# Designing a minibinder for dihydrodipicolinate reductase

The target is dihydrodipicolinate reductase from Aestuariivirga, possibly just one domain of it.

Target sequence: MFTTRAAALRFWGVALALAALAAPAAAEKLQGAALKSFISGKRIYLAVPLGGEIPLTYRPGGVVDGSGEAAGLGRYMTPKDSGRWWVSGEKLCQKWRQWYDGKTFCFTVTKLAANKIKWVRDDGRSGVARLR

Starting binder: MSIKEEMREAAEEFIREYFERERRRGRKEFDYEELRRELREFFVEKIREIARRRGIKNPDDLFMRKFFDFFFLAEELLERHVRNFFDFSFFERQ

Here is the predicted structure of the unmutated complex.
Amino acid sequence: MFTTRAAALRFWGVALALAALAAPAAAEKLQGAALKSFISGKRIYLAVPLGGEIPLTYRPGGVVDGSGEAAGLGRYMTPKDSGRWWVSGEKLCQKWRQWYDGKTFCFTVTKLAANKIKWVRDDGRSGVARLR
Amino acid sequence: MSIKEEMREAAEEFIREYFERERRRGRKEFDYEELRRELREFFVEKIREIARRRGIKNPDDLFMRKFFDFFFLAEELLERHVRNFFDFSFFERQ
Repeated sequence: MFTTRAAALRFWGVALALAALAAPAAAEKLQGAALKSFISGKRIYLAVPLGGEIPLTYRPGGVVDGSGEAAGLGRYMTPKDSGRWWVSGEKLCQKWRQWYDGKTFCFTVTKLAANKIKWVRDDGRSGVARLR
Repeated sequence: MSIKEEMREAAEEFIREYFERERRRGRKEFDYEELRRELREFFVEKIREIARRRGIKNPDDLFMRKFFDFFFLAEELLERHVRNFFDFSFFERQ
């Protein structure tokens, strides 16, 4: 009574070929007004090399807040900071009170999926972050 | 010695000791997430030690100022040392 699935493979073979042709075209470089609109009001979870994520909140009006507790740093510390963000042409720029030694850094931002971005800093360092 | 140089020296020693320990245990596979957790804890403890020695009142302030420098240092060291031990898939991107 057990029929083989051989007959179904003909139709599914076409579906597999279509999937192989279509890498999701999700990558989209964000800039200008689109970048500002995308970032404003977002909570972004920055993936970090030592594991975990750093939640950042990009408030309308150019304030950004962050906490390092999600990276496992909260035992003796309250690792939080705040700063300013703005869009300058193609880039998201930030100046934190203390993070980055208080220096301005700018990033290009590429949307990889509905809830995931890639960032590239001016010095070539890069990483990923998810949104919620 | 700068804080960055001190952290690099201490982190390199920590990582060498971690892999020496793993070799003595005869482990053929190591737990990368364990290494990352231990290195994170090491950085936190070392930052506290540096802050005390240099008279910095709040270790959080030192960490906040050097946050990404320390995390990128850790990534550089992990890539170098893990790659050297296993000669394989650590090169996978992102």

Every structure and binding effect described here comes from computation, not from measurement.

## Helix 3 and the target loop around Trp99

Does changing the binder's Met64 to Asp improve on the starting design? No, it is a predicted step backward. Met64, on helix 3, lies against the target's Pro79, Lys80, Gln98 and Trp99. The variant cannot be placed reliably, but a short, charged side chain is probably a poor substitute for methionine's flexible, greasy reach.

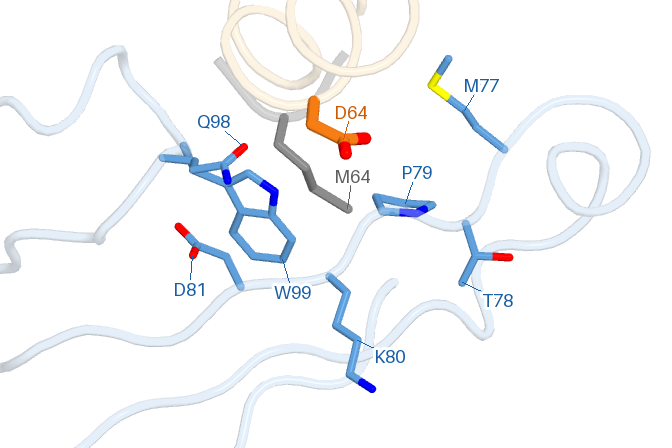
Met64 to Asp near the target's Pro79, Lys80, Gln98 and Trp99, with the old side chain gray, the new one orange and target residues blue. Dashes in these pictures mark polar contacts in a single prediction; the text follows the consensus of the predictions, so the two can differ.

True or false: Met64 to Lys together with Arg65 to Asp would favor binding. False; the pair is predicted to disfavor it strongly, and leaves the pose uncertain. The binder's Arg65 touches the target's Gln98 and Asp101, and shares a backbone hydrogen bond with Asp101. Aspartate could repel that acid, while lysine brings charge to the methionine's site. Either may be responsible.

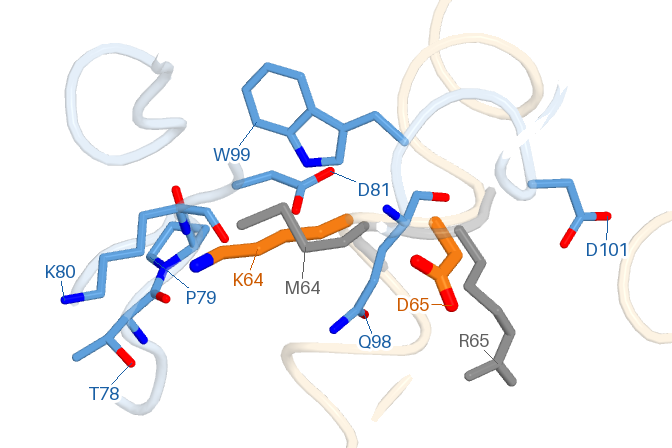
Met64 to Lys and Arg65 to Asp beside the target's Pro79, Gln98, Trp99 and Asp101.

Does Lys66 to Ser help, hurt or make no difference? It comes out neutral in the prediction. The binder's Lys66 forms a salt bridge with the target's Asp101, whereas serine makes no lasting contact. That bridge seems dispensable, perhaps because water competes for both charges. The starting design remains the current lead.

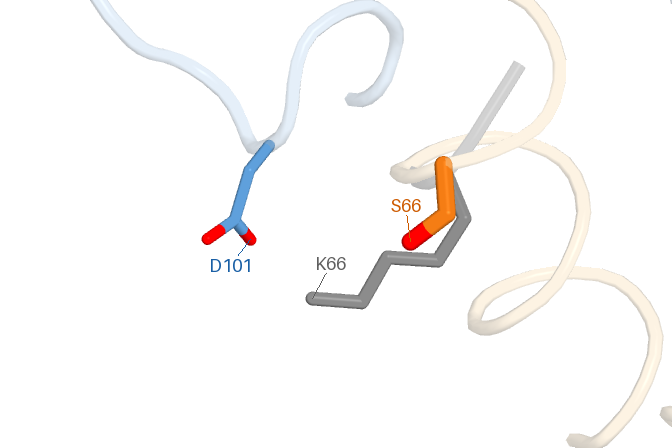
Lys66 to Ser opposite the target's Asp101.

## Helix 2 and the edges of the interface

Should we worry about Glu45 to Phe combined with Arg48 to Glu? Yes, binding is predicted to worsen. On the binder's helix 2, Arg48 rests against the target's Tyr76, while Glu45 has no regular partner. Losing arginine's contact with the ring could matter, as could exposing a phenylalanine, but no dependable pose emerges and the two effects cannot be separated.

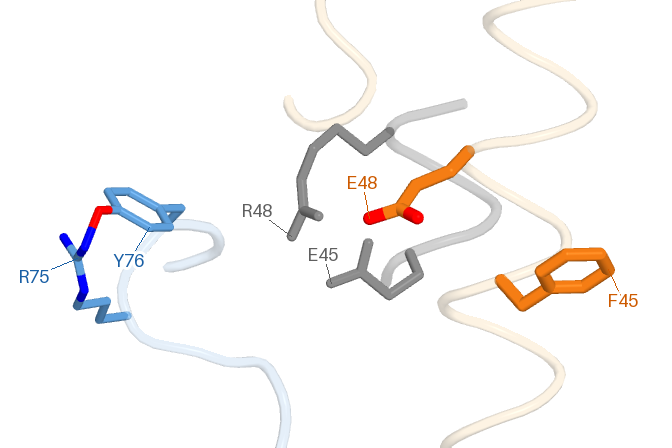
Arg48 to Glu and Glu45 to Phe near the target's Arg75 and Tyr76.

What does Glu75 to Trp do to binding? It weakens the modelled binding. The binder's Glu75, on helix 3, leans on the target's Pro49. Aromatic rings often pair well with proline, but this variant has no clear placement, so the indole may simply be too bulky here.

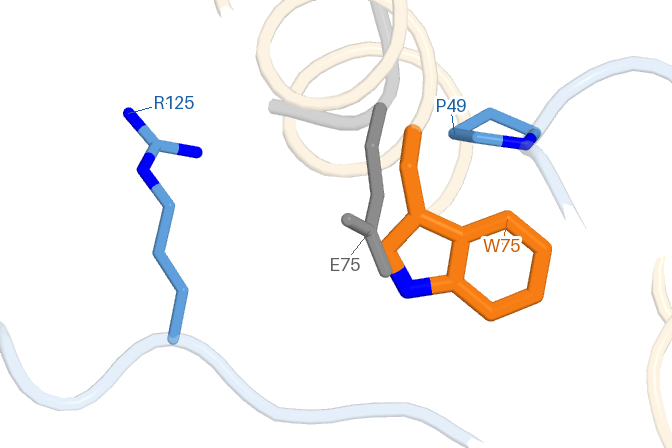
Glu75 to Trp near the target's Pro49 and Arg125.

Is the Arg36 to Ile variant a poorer binder than the current lead? No, it is predicted to be equivalent. The binder's Arg36, on helix 2, touches the target's Leu50 and hydrogen-bonds to the backbone of Pro49. Isoleucine gives up the bond but keeps the Leu50 contact, suggesting that nonpolar packing is enough at this position.

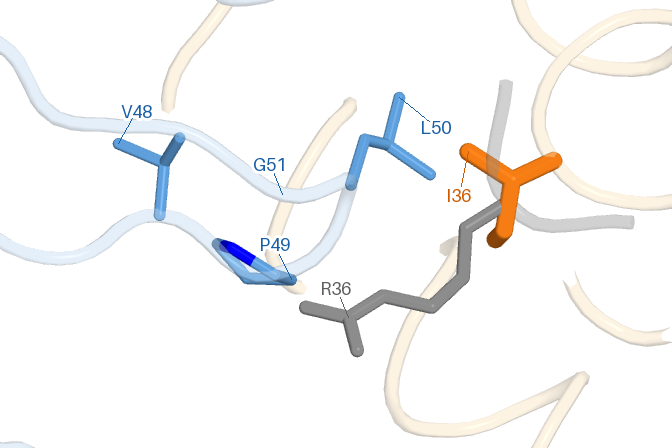
Arg36 to Ile beside the target's Pro49, Leu50 and Gly51.

Is Arg40 to Lys an improvement? No, the prediction puts it on par. Both side chains reach from helix 2 to the target's Leu50 and Leu73. The hydrogen bond moves from the backbone of the target's Leu50 to that of Ala71, and the binder's Arg36 loses its bond to the target's Pro49. Either long, basic residue appears to serve, and Arg40 stays.

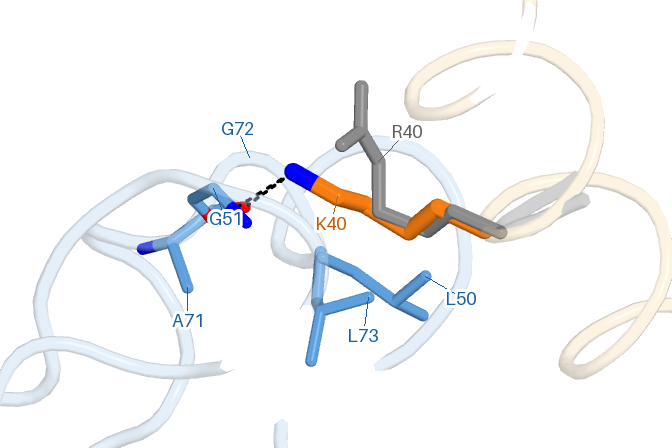
Arg40 to Lys among the target's Leu50, Ala71 and Leu73.

True or false: Val44 to Leu plus Asp61 to Gly would favor binding. False; the expected binding is weaker, with the pose unresolved. The binder's Val44 only grazes the target's Met77, while Asp61 hydrogen-bonds to the target's Gln98. Glycine cannot make a side-chain bond and may loosen helix 3, and leucine may crowd its neighbors. Neither can be blamed alone.

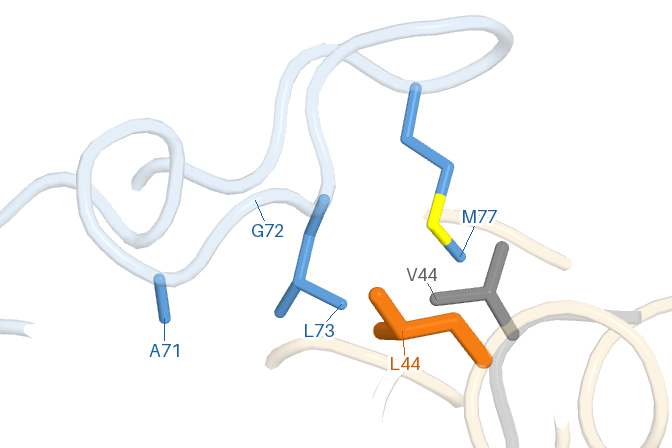
Val44 to Leu near the target's Leu73 and Met77.

## Along helix 3

How would you rate Phe67 to Leu: helpful, harmful or neutral? It helps the predicted binding greatly. The binder's Phe67 touches the target's Ile54 and Leu73; leucine keeps Leu73 and reaches Trp99 instead of Ile54. Nearby, the binder's Phe70, Phe71 and Phe72 pick up the target's Leu50, Ile54 and Arg121, respectively, although the binder's Phe43 lets go of Leu50. The smaller side chain probably lets the surrounding rings settle more snugly. This variant becomes the current lead.

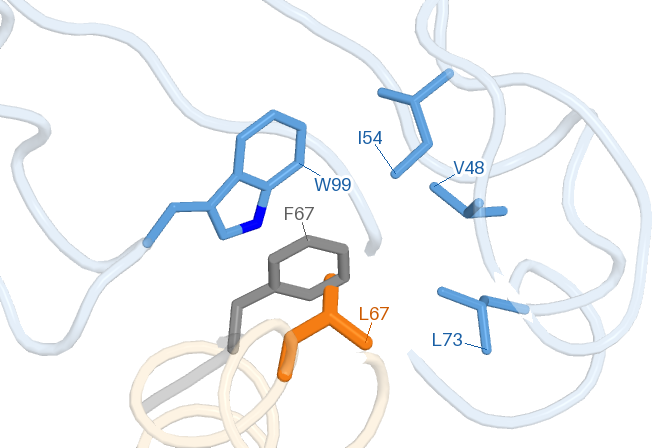
Phe67 to Leu among the target's Val48, Ile54, Leu73 and Trp99.

Is Phe86 to Tyr cause for concern? No, it seems to leave the computed binding alone. Far along the binder's helix 3, neither ring holds a persistent contact with the target, so the added hydroxyl presumably has little to affect. The mutation is not kept.

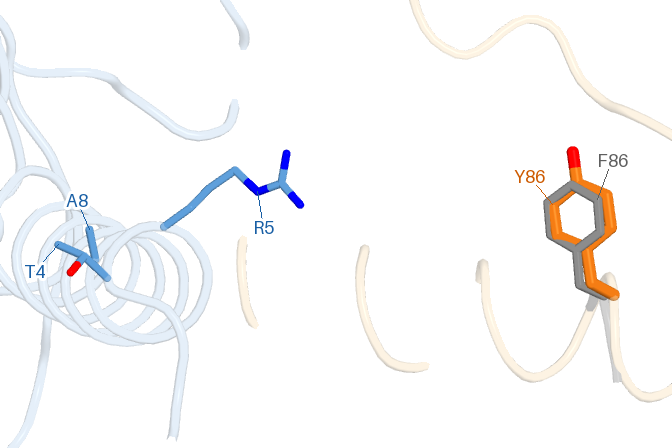
Phe86 to Tyr, with the target's Thr4, Arg5 and Ala8.

What happens to binding with Asp61 to Glu? It is predicted to strengthen. The binder's Asp61 hydrogen-bonds to the target's Gln98, which the longer glutamate merely brushes, so the direct contact does not explain the gain. Elsewhere, the binder's Glu41 meets the target's Tyr76 and Arg40 bonds to the backbone of the target's Ala71. The binder's Phe43 returns to the target's Leu50 as Arg40 and Phe70 leave it. Glutamate's greater liking for helices may contribute. Glu61 joins Leu67 in the current lead.

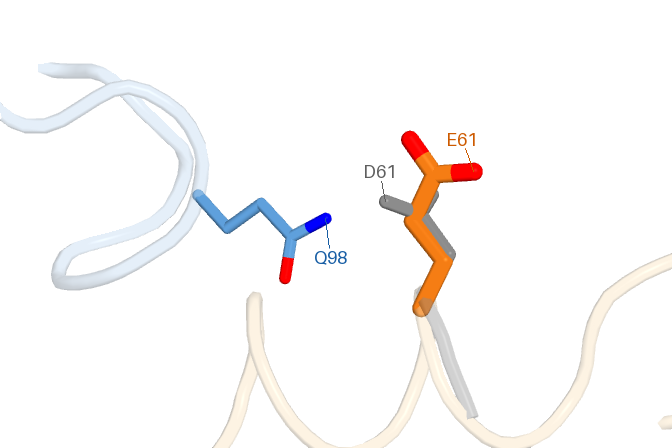
Asp61 to Glu next to the target's Gln98.

Does Phe63 to Leu make a poorer binder? Yes, a poorer one by prediction. The binder's Phe63 spans the target's Leu73 and Met77, but leucine reaches only Met77. The binder's Val44 also loses the target's Met77, and Phe70 replaces Phe43 against the target's Leu50. Unlike position 67, this site seems to need the ring's full size.

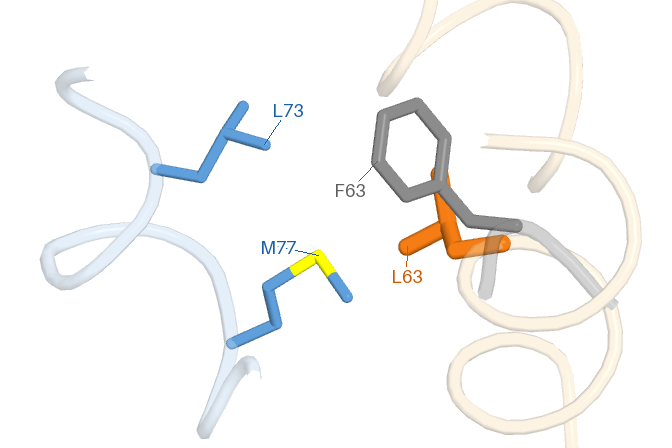
Phe63 to Leu facing the target's Leu73 and Met77.

Do Arg36 to Lys and Met64 to Thr together improve on the current lead? No, they are a large predicted step backward. Lysine keeps the target's Leu50 but drops the bond to Pro49's backbone. Threonine retains the target's Pro79, Gln98 and Trp99 while losing Met77 and Lys80, and the binder's Leu67 slips off the target's Leu73. Since position 36 tolerated isoleucine, threonine is the likelier cause, though this step cannot establish that.

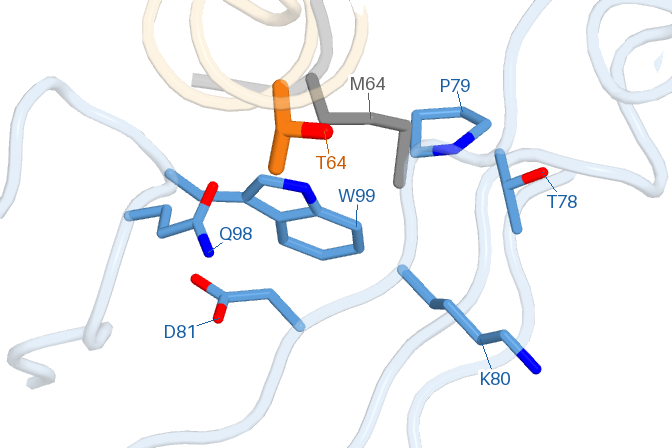
Met64 to Thr near the target's Pro79, Lys80, Gln98 and Trp99.

True or false: Phe72 to Tyr would favor binding. False; it is expected to disfavor binding sharply. The binder's Phe72 nestles against the target's Trp119, Arg121 and Arg125, and tyrosine loses Arg121. The binder's Val44 and Met64 also part from the target's Met77, while Arg40's bond to the target's Ala71 disappears. A new hydrogen bond from the binder's Glu41 to the target's Tyr76 apparently cannot compensate. The hydroxyl may not fit where the plain ring sits.

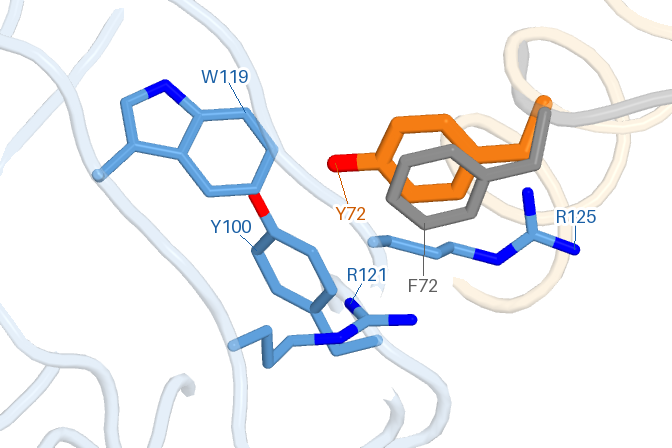
Phe72 to Tyr against the target's Trp119, Arg121 and Arg125.

## The scaffold and the contact face

Is Arg25 to Glu with Tyr32 to Leu helpful, harmful or neutral? The pair helps the predicted binding. These binder positions, on helices 1 and 2, have no stable target contact before or after. The binder's Arg36 gains the target's Gly51, and Arg40 loses its bond to the target's Ala71, which hardly explains the result. An effect on the binder's own fold is possible, with neither mutation individually credited. Both enter the current lead.

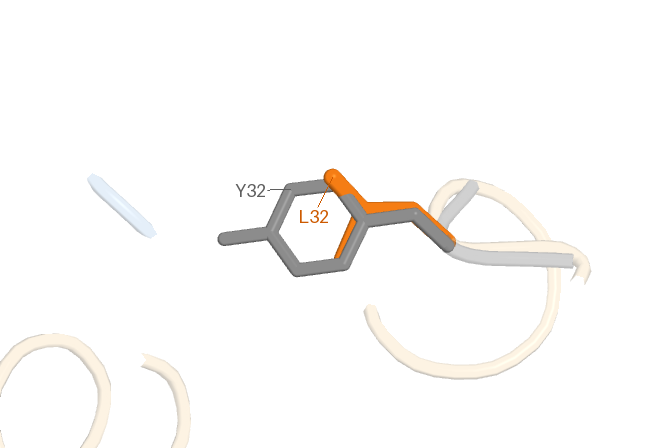
Tyr32 to Leu, with no target residue near enough to draw.

Should we worry about Met64 to Thr on its own? Yes, binding is predicted to worsen greatly. Threonine holds the target's Pro79 and Gln98 but loses Met77, Lys80 and Trp99. The binder shifts, bringing its Ile47 and Arg48 onto the target's Met77 and its Leu67 from the target's Leu73 to Pro79. Threonine alone is thus enough for a large predicted loss, probably because it is too short to fill methionine's place.

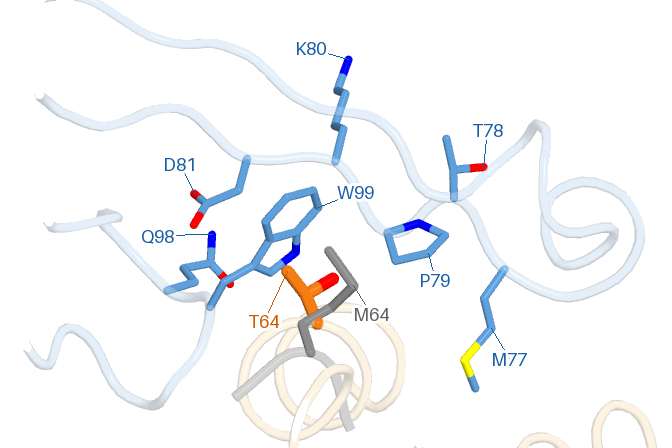
Met64 to Thr among the target's Met77, Pro79, Lys80, Gln98 and Trp99.

What does Leu78 to Phe do? It weakens the computed binding. The binder's Leu78, on helix 3, just skims the target's Pro49, and phenylalanine presses against it. The pose moves, and the binder's Glu76 gains a salt bridge to the target's Arg125. These added contacts do not explain a loss, but the larger ring may push the helix out of its preferred seat.

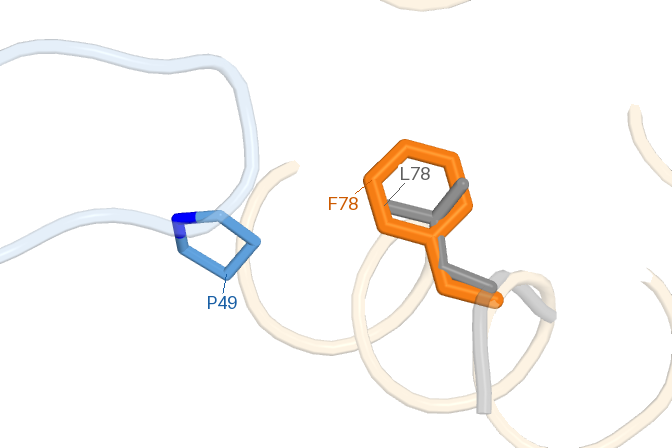
Leu78 to Phe beside the target's Pro49.

Is a variant with Asp60 to Met and Leu73 to Val a poorer binder? Yes, it is predicted to be far poorer, and its placement is unclear. The binder's Asp60 touches the target's Met77, while the binder's own Leu73 makes no consistent target contact. Methionine may disturb that end of helix 3, or valine may weaken the helix; the shares are unknown.

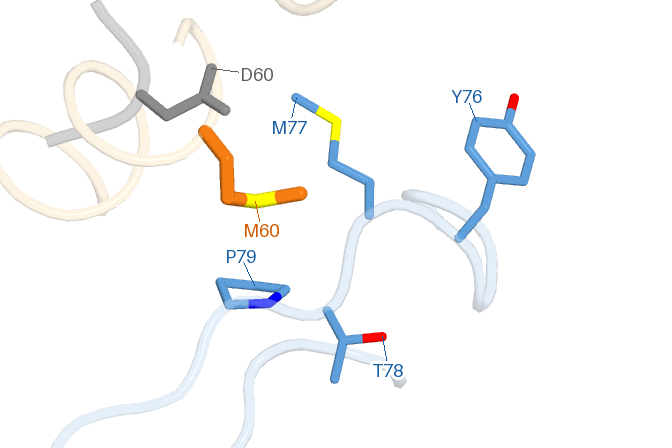
Asp60 to Met near the target's Tyr76, Met77, Thr78 and Pro79.

Is Phe72 to Tyr an improvement now that the current lead carries Glu25 and Leu32? No, it is a predicted step backward. This time tyrosine keeps the target's Arg121 and Arg125 but loses Trp119. The pose shifts, and the binder's Asp60 leaves the target's Met77. In both backgrounds, the hydroxyl seems to stop the ring from engaging the whole patch.

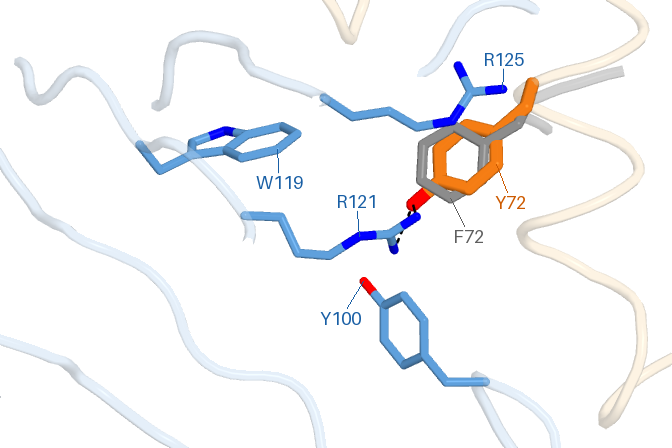
Phe72 to Tyr near the target's Tyr100, Trp119, Arg121 and Arg125.

## What the target wants

The best design carries Arg25 to Glu, Tyr32 to Leu, Asp61 to Glu and Phe67 to Leu. It is predicted to bind far better than the start, with a confidently modelled interface.

Final binder: MSIKEEMREAAEEFIREYFERERREGRKEFDLEELRRELREFFVEKIREIARRRGIKNPDELFMRKLFDFFFLAEELLERHVRNFFDFSFFERQ

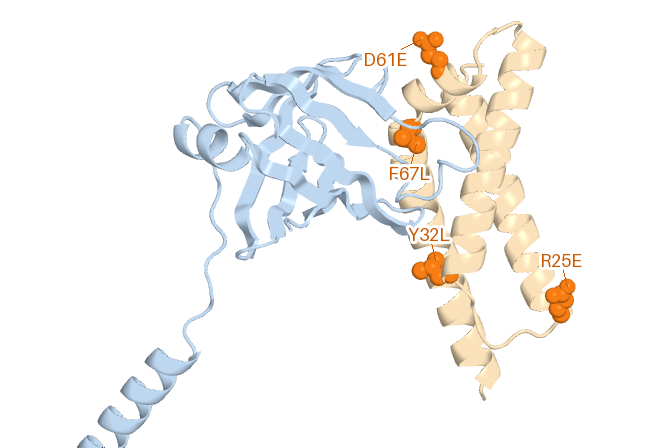
The final complex, with the target pale blue, the binder pale orange and side chains that differ from the start as orange spheres.

The predictions favor a closely fitted, nonpolar face on helix 3. They prefer long, flexible methionine at binder position 64, against the target's Met77, Pro79 and Trp99, and compact leucine at 67, against Leu73 and Trp99. Phenylalanine suits binder position 63, over the target's Leu73 and Met77, and position 72, over Trp119, Arg121 and Arg125. The binder's Phe68 and Phe71 complete this face, though neither was varied.

Helix 2 covers the target's Leu50 and Tyr76, with arginine or isoleucine acceptable at binder position 36 and arginine or lysine at 40. The salt bridge from the binder's Lys66 appears optional. Glutamate is favored at 61, as is the Glu25 and Leu32 pair, for reasons the contacts leave open.

The predictions argue against short or charged replacements at binder position 64, a smaller side chain at 63, a hydroxyl on the ring at 72, and bulky aromatics at 75 or 78 beside the target's Pro49.